# Side-chain swaps in a minibinder against a MarR-type protein

The site on this HTH marR-type domain-containing protein from Actinomycetes posed a problem of mixed chemistry. Its helices presented leucine, valine and phenylalanine side chains among serines, asparagines and arginines, so a partner had to cover nonpolar surface while accommodating polar groups. All structures and binding effects were computational predictions, with no experimental measurements behind them.

Target sequence: MTAEGPEAGQGGDGEHDLLAMLPRLTQLSGAVNRGRVTERAMEAAGVSVDRPAMSVLVALHVAGTPLRVGEIAARMQVVGPHVTRQINELARRGLVRRVTDPDDQRARLIEPTAEGAAATDRYMRTVLGWFSDALAAWSPQDRETFGRLLARFVDDLTAHLNSFDDDRAG

Starting binder, 84 residues in three helices: DDELVKFFAKFMVEVDKIANQYREKKRRNRRGGGDSDDIKKFLLKLIREMIKFVRDVKKNIDDPSLVSFAEAAGFFFILIAIAQ

Structure prediction before any mutation:
Amino acid sequence: MTAEGPEAGQGGDGEHDLLAMLPRLTQLSGAVNRGRVTERAMEAAGVSVDRPAMSVLVALHVAGTPLRVGEIAARMQVVGPHVTRQINELARRGLVRRVTDPDDQRARLIEPTAEGAAATDRYMRTVLGWFSDALAAWSPQDRETFGRLLARFVDDLTAHLNSFDDDRAG
Amino acid sequence: DDELVKFFAKFMVEVDKIANQYREKKRRNRRGGGDSDDIKKFLLKLIREMIKFVRDVKKNIDDPSLVSFAEAAGFFFILIAIAQ
């Protein structure tokens, strides 16, 4: 991975220069990849499925209503056979089930079981908890300041990038 | 707290969708598919989803510390998506 990033902004005083941060961001990206963060979160939550299966489970949880395989595939932007494989794995583990559409008895819908919903909730809370733990030593003021400045950075960068692109999605 | 988890889950789904679209485009070995325009569009989509997520949190959750946490968590999850 190349460490060559965008031009640094102003503020080259001291040790906190944005250009000096590029190697640290590269190291962070590598640590995230090597750490297999999502796999470890699933393990900590007691969910023994692979990442594609977990993604299907989260999509079903978010939908809040039983979905056909094709609807899941569309929401995830993957092909139907991929989804079918993941549903079969999840069903084998008792995390989803197939149900009949009350309006069309020939249609098969997929929904999480109670255990599947609970596993998804544990997974999501585990991921959020690890981020909270990483910042546990920060003062409330530093945490709030970081969030505020990050939001401003994202807003300003987005506005700048949109000036190059007429496509303004809402 | 339960509202934060709900909004984060929605955000995770949209990020995964964007990542799948980008991976499929790269896999097809398209002309210019690996150029800076494709990466820029991918990053913009991720940023827009983060903005939506933070907006949902701000609209529905009154706790400023949870809003700040959501902003940081959103950024962290985007880094995870890029690293994959």
């Amino acid at each position: 991975m190349t460490a060559e990033g965008p031009e640094a902004g102003q503020g080259g005083d001291g040790e906190h220069d944005l250009l000096a941060m590029l190697p640290r961001l590269t190291q962070l990206s590598g640590a995230v990849n090597r750490g297999r963060v999502t796999e470890r979160a699933m393990e900590a939550a007691g969910v023994s499925v692979d990442r594609p299966a977990m993604s299907v489970l989260v999509a079903l949880h978010v939908a809040g209503t039983p979905l056909r395989v094709g609807e899941i595939a569309a929401r995830m932007q993957v092909v139907g056979p991929h989804v079918t494989r993941q549903i079969n794995e999840l069903a084998r583990r008792g995390l989803v089930r197939r149900v009949t559409d009350p309006d069309d008895q020939r249609a098969r819908l997929i929904e999480p079981t109670a255990e599947g919903a609970a596993a998804t909730d544990r997974y999501m809370r585990t991921v959020l908890g690890w981020f909270s733990d990483a910042l546990a030593a920060w003062s409330p003021q530093d945490r709030e300041t970081f969030g505020r400045l990050l939001a401003r950075f994202v807003d300003d960068l987005t506005a700048h990038l949109n000036s190059f692109d007429d496509d303004r999605a809402g | 707290d339960d509202e934060l988890v709900k909004f984060f889950a929605k955000f995770m789904v949209e990020v995964d969708k964007i990542a799948n679209q980008y991976r499929e485009k790269k896999r097809r070995n398209r002309r210019g598919g690996g150029d800076s325009d494709d990466i820029k569009k991918f990053l913009l989509k991720l940023i827009r989803e983060m903005i939506k997520f933070v907006r949902d949190v701000k609209k529905n959750i009154d706790d400023p510390s949870l809003v700040s946490f959501a902003e940081a968590a959103g950024f962290f999850f985007i880094l995870i998506a890029i690293a994959q």

At each step, a script applied one or more swaps to the best design so far, termed the parent sequence. Swaps always refer to binder residues.

## Step 1: F76K

F76, in binder helix 3, lay against target F131. The predicted binding call for F76K was a loss. The variant could not be placed reliably on the target, possibly because a charge had replaced an aromatic ring on nonpolar surface.

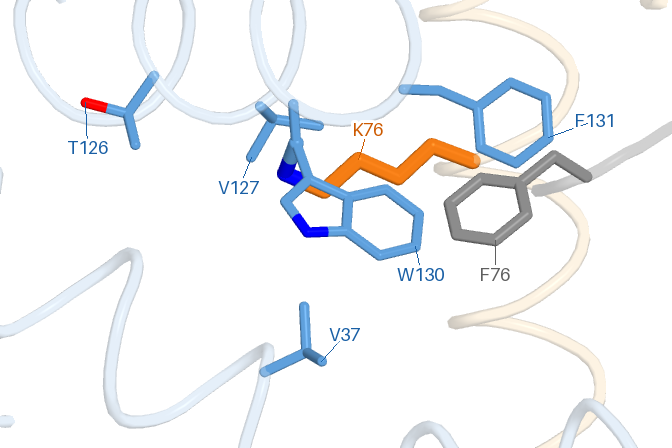
F76K near target V37, W130 and F131, with the old side chain gray, the new one orange and target residues blue. Throughout, dashed lines are the polar contacts of just the one model drawn; the text counts only contacts that most of the models share.

## Step 2: K52E

K52, in helix 2, had no persistent contact with the target. In the modelled complex, K52E was essentially affinity-neutral and was not retained. E52 also stayed clear of the target, which probably explained the tolerance of charge reversal.

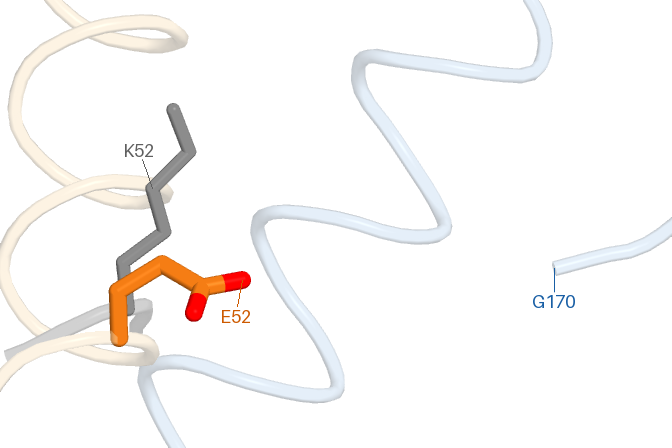
K52E, shown with target G170.

## Step 3: L79W

L79, in helix 3, rested on target L28. The predicted affinity conferred by L79W roughly equalled that of the parent sequence, which was kept. The indole spanned target L25, L28 and S29, but binder A83 lost contact with target N33, perhaps offsetting the wider coverage.

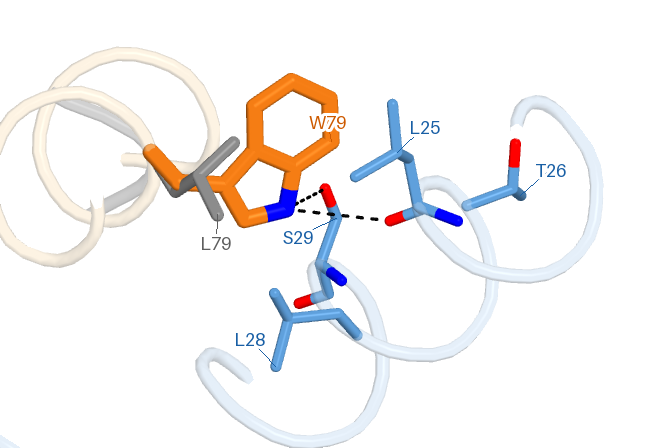
L79W beside target L25, L28 and S29.

## Step 4: Q84M

The binder's C-terminal Q84 packed against target R51 and hydrogen-bonded to it. For Q84M, the model expected binding to hold, and the swap was set aside. Methionine kept only the packing, while binder D16 gained a salt bridge to R51 that may have compensated.

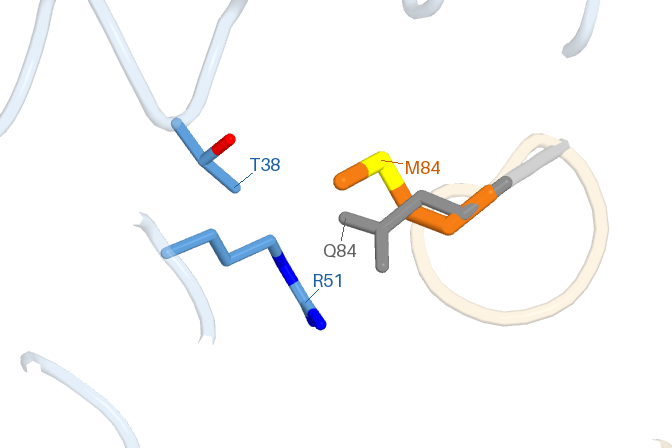
Q84M near target T38 and R51.

## Step 5: L79M

This swap again replaced the leucine contacting target L28. Versus the parent sequence, L79M was predicted to bind about equally well, so leucine stayed. Methionine reached target L25 and L28, and the A83 contact again disappeared. The position seemed to accept varied hydrophobic shapes without rewarding extra reach.

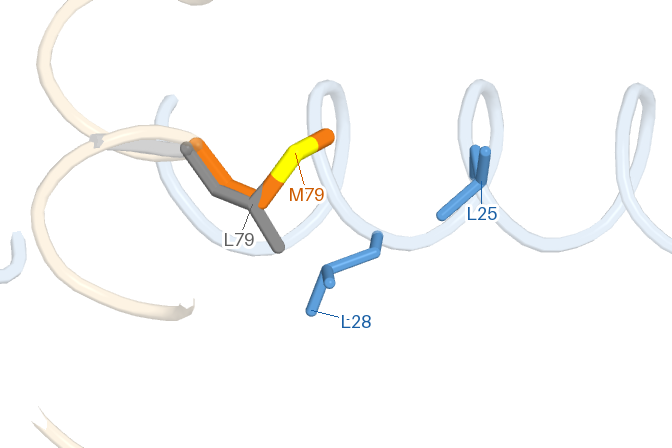
L79M beside target L25 and L28.

## Step 6: N20A

N20, in helix 1, hydrogen-bonded to the backbone of target M76 and lay along Q77 and V78. The computed binding call for N20A was a loss. No dependable binding geometry emerged, suggesting that the amide, whose hydrogen bond a methyl group cannot make, helped anchor this helix.

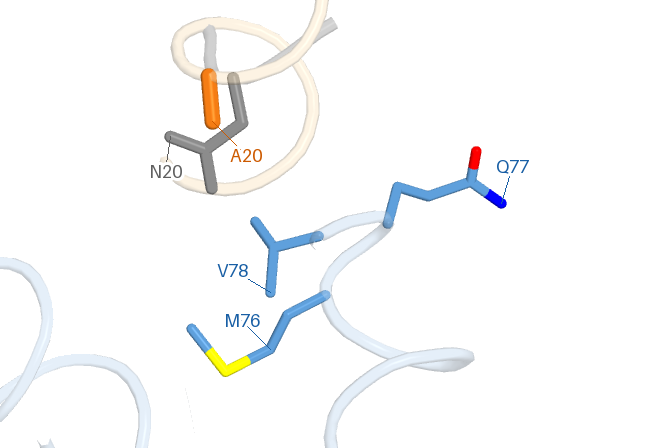
N20A with target M76, Q77 and V78.

## Step 7: F69T

F69, in helix 3, contacted target L128, F131 and S132. In the modelled complex, F69T was strongly affinity-enhancing, and the variant became the parent sequence. Threonine retained L128 and S132, while binder L4 newly reached target L128 and binder F77 reached V127 and F131. Some packing by the binder's last two residues was lost. The bulky ring may have kept neighboring side chains from settling onto the target.

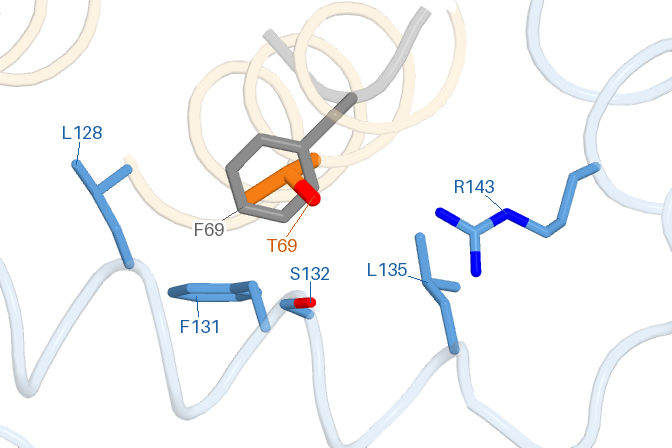
F69T among target L128, F131 and S132.

## Step 8: D2Y/I51F/A73G

Binder D2 (helix 1) formed a salt bridge with target R125, I51 (helix 2) contacted V154 and T158, and A73 (helix 3) met F131. The predicted affinity conferred by D2Y/I51F/A73G fell far short of that of the parent sequence. Y2 only grazed R125, F51 lay on V154 and D155, and G73 scarcely reached F131. Binder F77 also lost its contacts. The missing ion pair or a helix-loosening glycine could have contributed, but the swaps were not tested separately.

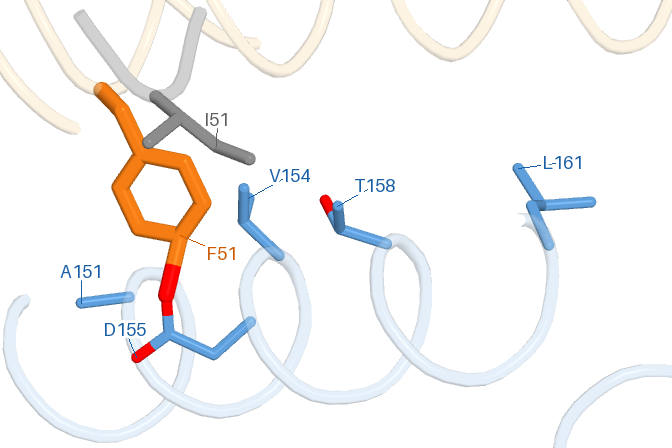
I51F near target V154, D155 and T158.

## Step 9: A83S

A83, near the end of helix 3, had no lasting target contact in the parent sequence. For A83S, the model expected binding to rise, and the swap was carried forward. Serine only brushed target S29. A hydroxyl plausibly suited this polar edge, although so faint a contact did not explain the gain.

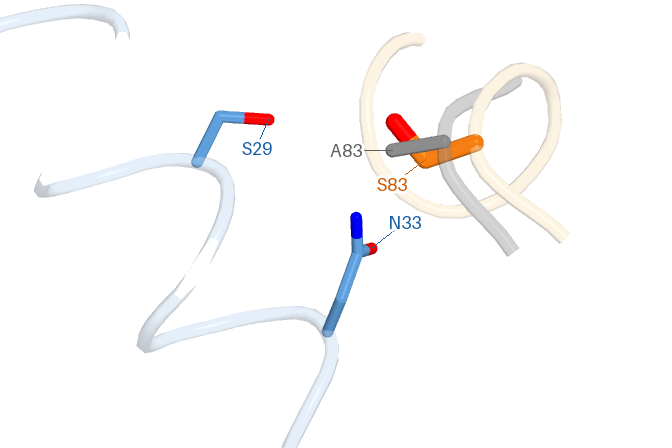
A83S near target S29 and N33.

## Step 10: I80E

I80, in helix 3, sat against target V32. Versus the parent sequence, I80E was predicted to bind about as well and was not adopted. Glutamate kept the V32 contact and formed a salt bridge with target R51, whose benefit may have been cancelled by the cost of desolvating the charge.

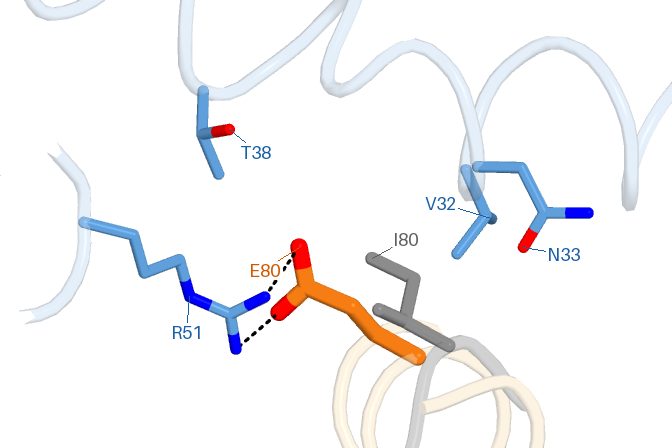
I80E with target V32 and R51.

## Step 11: A9G/S68A/F76Y

Binder A9 (helix 1) contacted target M124, while in helix 3 S68 met R143 and F76 met L28 and F131. The predicted binding call for A9G/S68A/F76Y was a large loss. G9 made only marginal contacts, A68 stayed on R143, and Y76 lay against V37 and F131. Binder F77 again disengaged. Helical flexibility from glycine or a hydroxyl on nonpolar surface were possible causes, and neither was isolated.

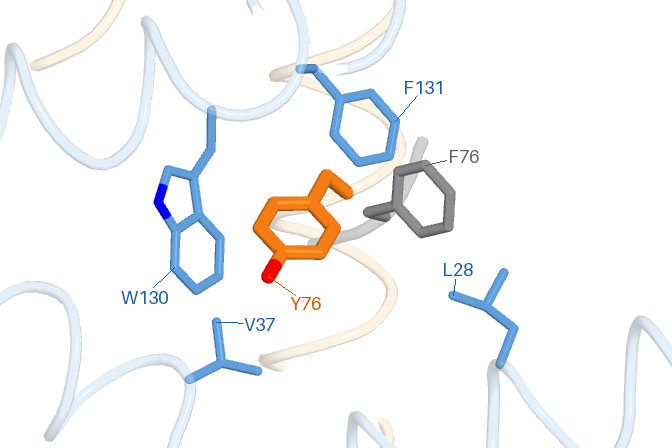
F76Y among target L28, V37 and F131.

## Step 12: E71A

E71, in helix 3, lightly touched target F146, G147 and L150. In the modelled complex, E71A was affinity-reducing. Alanine packed against L150, but binder F75 lost that contact, binder T69 left target L128, and binder F8 left M124. Although other contacts formed, these losses hinted at a less favorable seating of the binder.

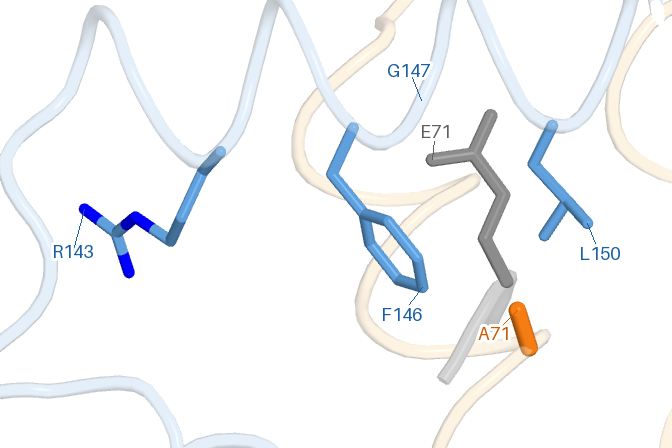
E71A near target F146, G147 and L150.

## Step 13: A72K

A72, in helix 3, just reached target F131, L135 and F146. The computed affinity conferred by A72K trailed that of the parent sequence. Lysine pressed against both phenylalanines, while binder S68 and T69 lost contact with target R143 and S132, respectively. A long, charged side chain probably fitted this nonpolar recess poorly.

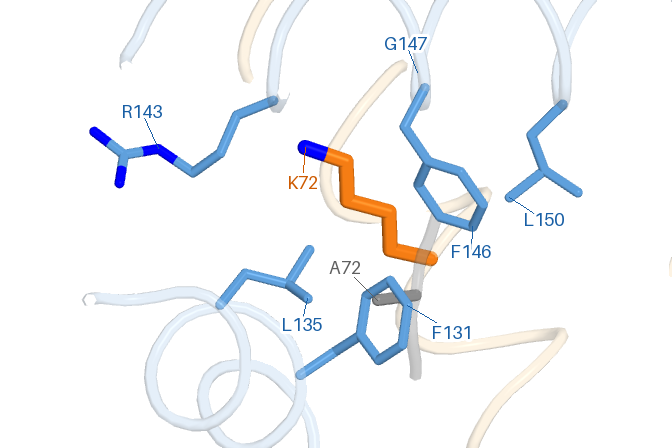
A72K among target F131, L135 and F146.

## Step 14: Q21E

Q21, in helix 1, lay against target Q77. For Q21E, the model expected binding to stay about level, and glutamine was kept. Glutamate made the same contact, suggesting that charge mattered little here.

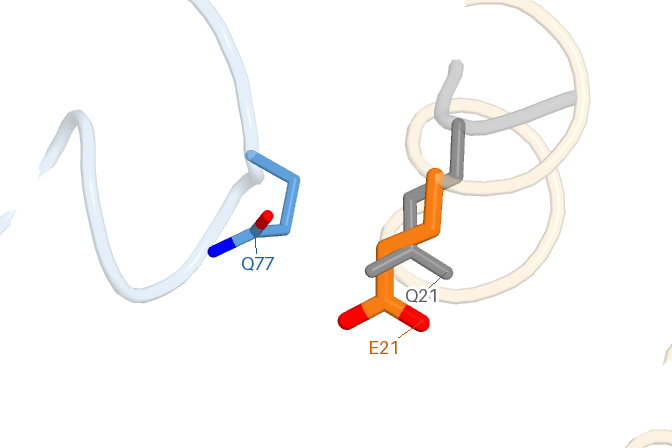
Q21E beside target Q77.

## Step 15: I51Q/S65L/A73V

Binder I51 contacted target V154, while in helix 3 S65 skimmed R143 and A73 met F131. Versus the parent sequence, I51Q/S65L/A73V was predicted to bind better, and all three swaps were retained. Q51 and V73 kept their predecessors' partners, whereas L65 packed against target L135, A136 and R143. Binder F75 gained target L25, and binder F77 lost F131. Added nonpolar coverage by leucine was a plausible explanation, but no swap could be credited individually.

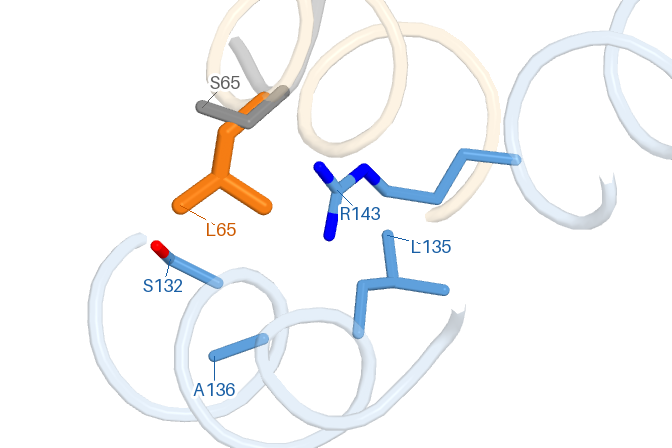
S65L beside target L135, A136 and R143.

## Final design

The best design combined I51Q/S65L/F69T/A73V/A83S. It had a confidently modelled interface and was predicted to bind far better than the starting binder.

Final sequence: DDELVKFFAKFMVEVDKIANQYREKKRRNRRGGGDSDDIKKFLLKLIREMQKFVRDVKKNIDDPLLVSTAEAVGFFFILIAISQ

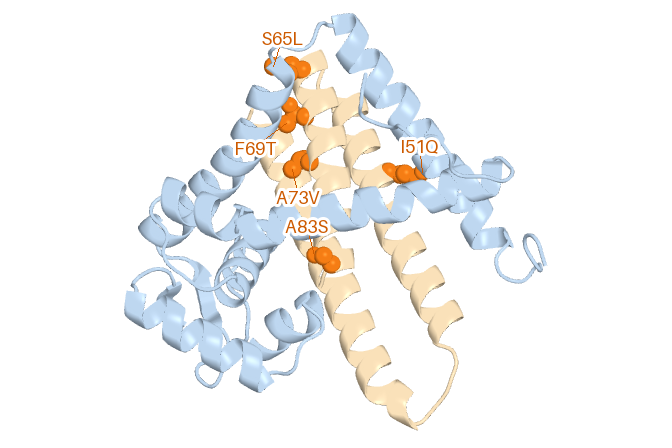
The final complex, with the target pale blue, the binder pale orange and side chains that differ from the start as orange spheres.

## What the predictions favored

The predictions favored nonpolar coverage of the target surface around M124, V127, L128 and F131, supplied by binder L4, V5, F8, V73, F76 and F77. Size mattered within this region: threonine was much preferred to phenylalanine at binder position 69, and alanine to lysine at 72. Leucine at 65 extended the coverage, although it was tested only in combination.

Around this core, the favored binder residues were polar: N20 bonded to the backbone of target M76, S83 hydrogen-bonded to target S29 and N33 in the final model, and E71 was preferred to alanine. The salt bridge from binder D2 to target R125 was retained but never tested alone. Binder positions 21, 52, 79, 80 and 84 tolerated the swaps tried.

The predictions argued against lysine at binder positions 72 and 76, against trimming N20 or E71 to alanine and, less conclusively, against glycine in the contacting helices. Extra contacts alone did not ensure stronger predicted binding.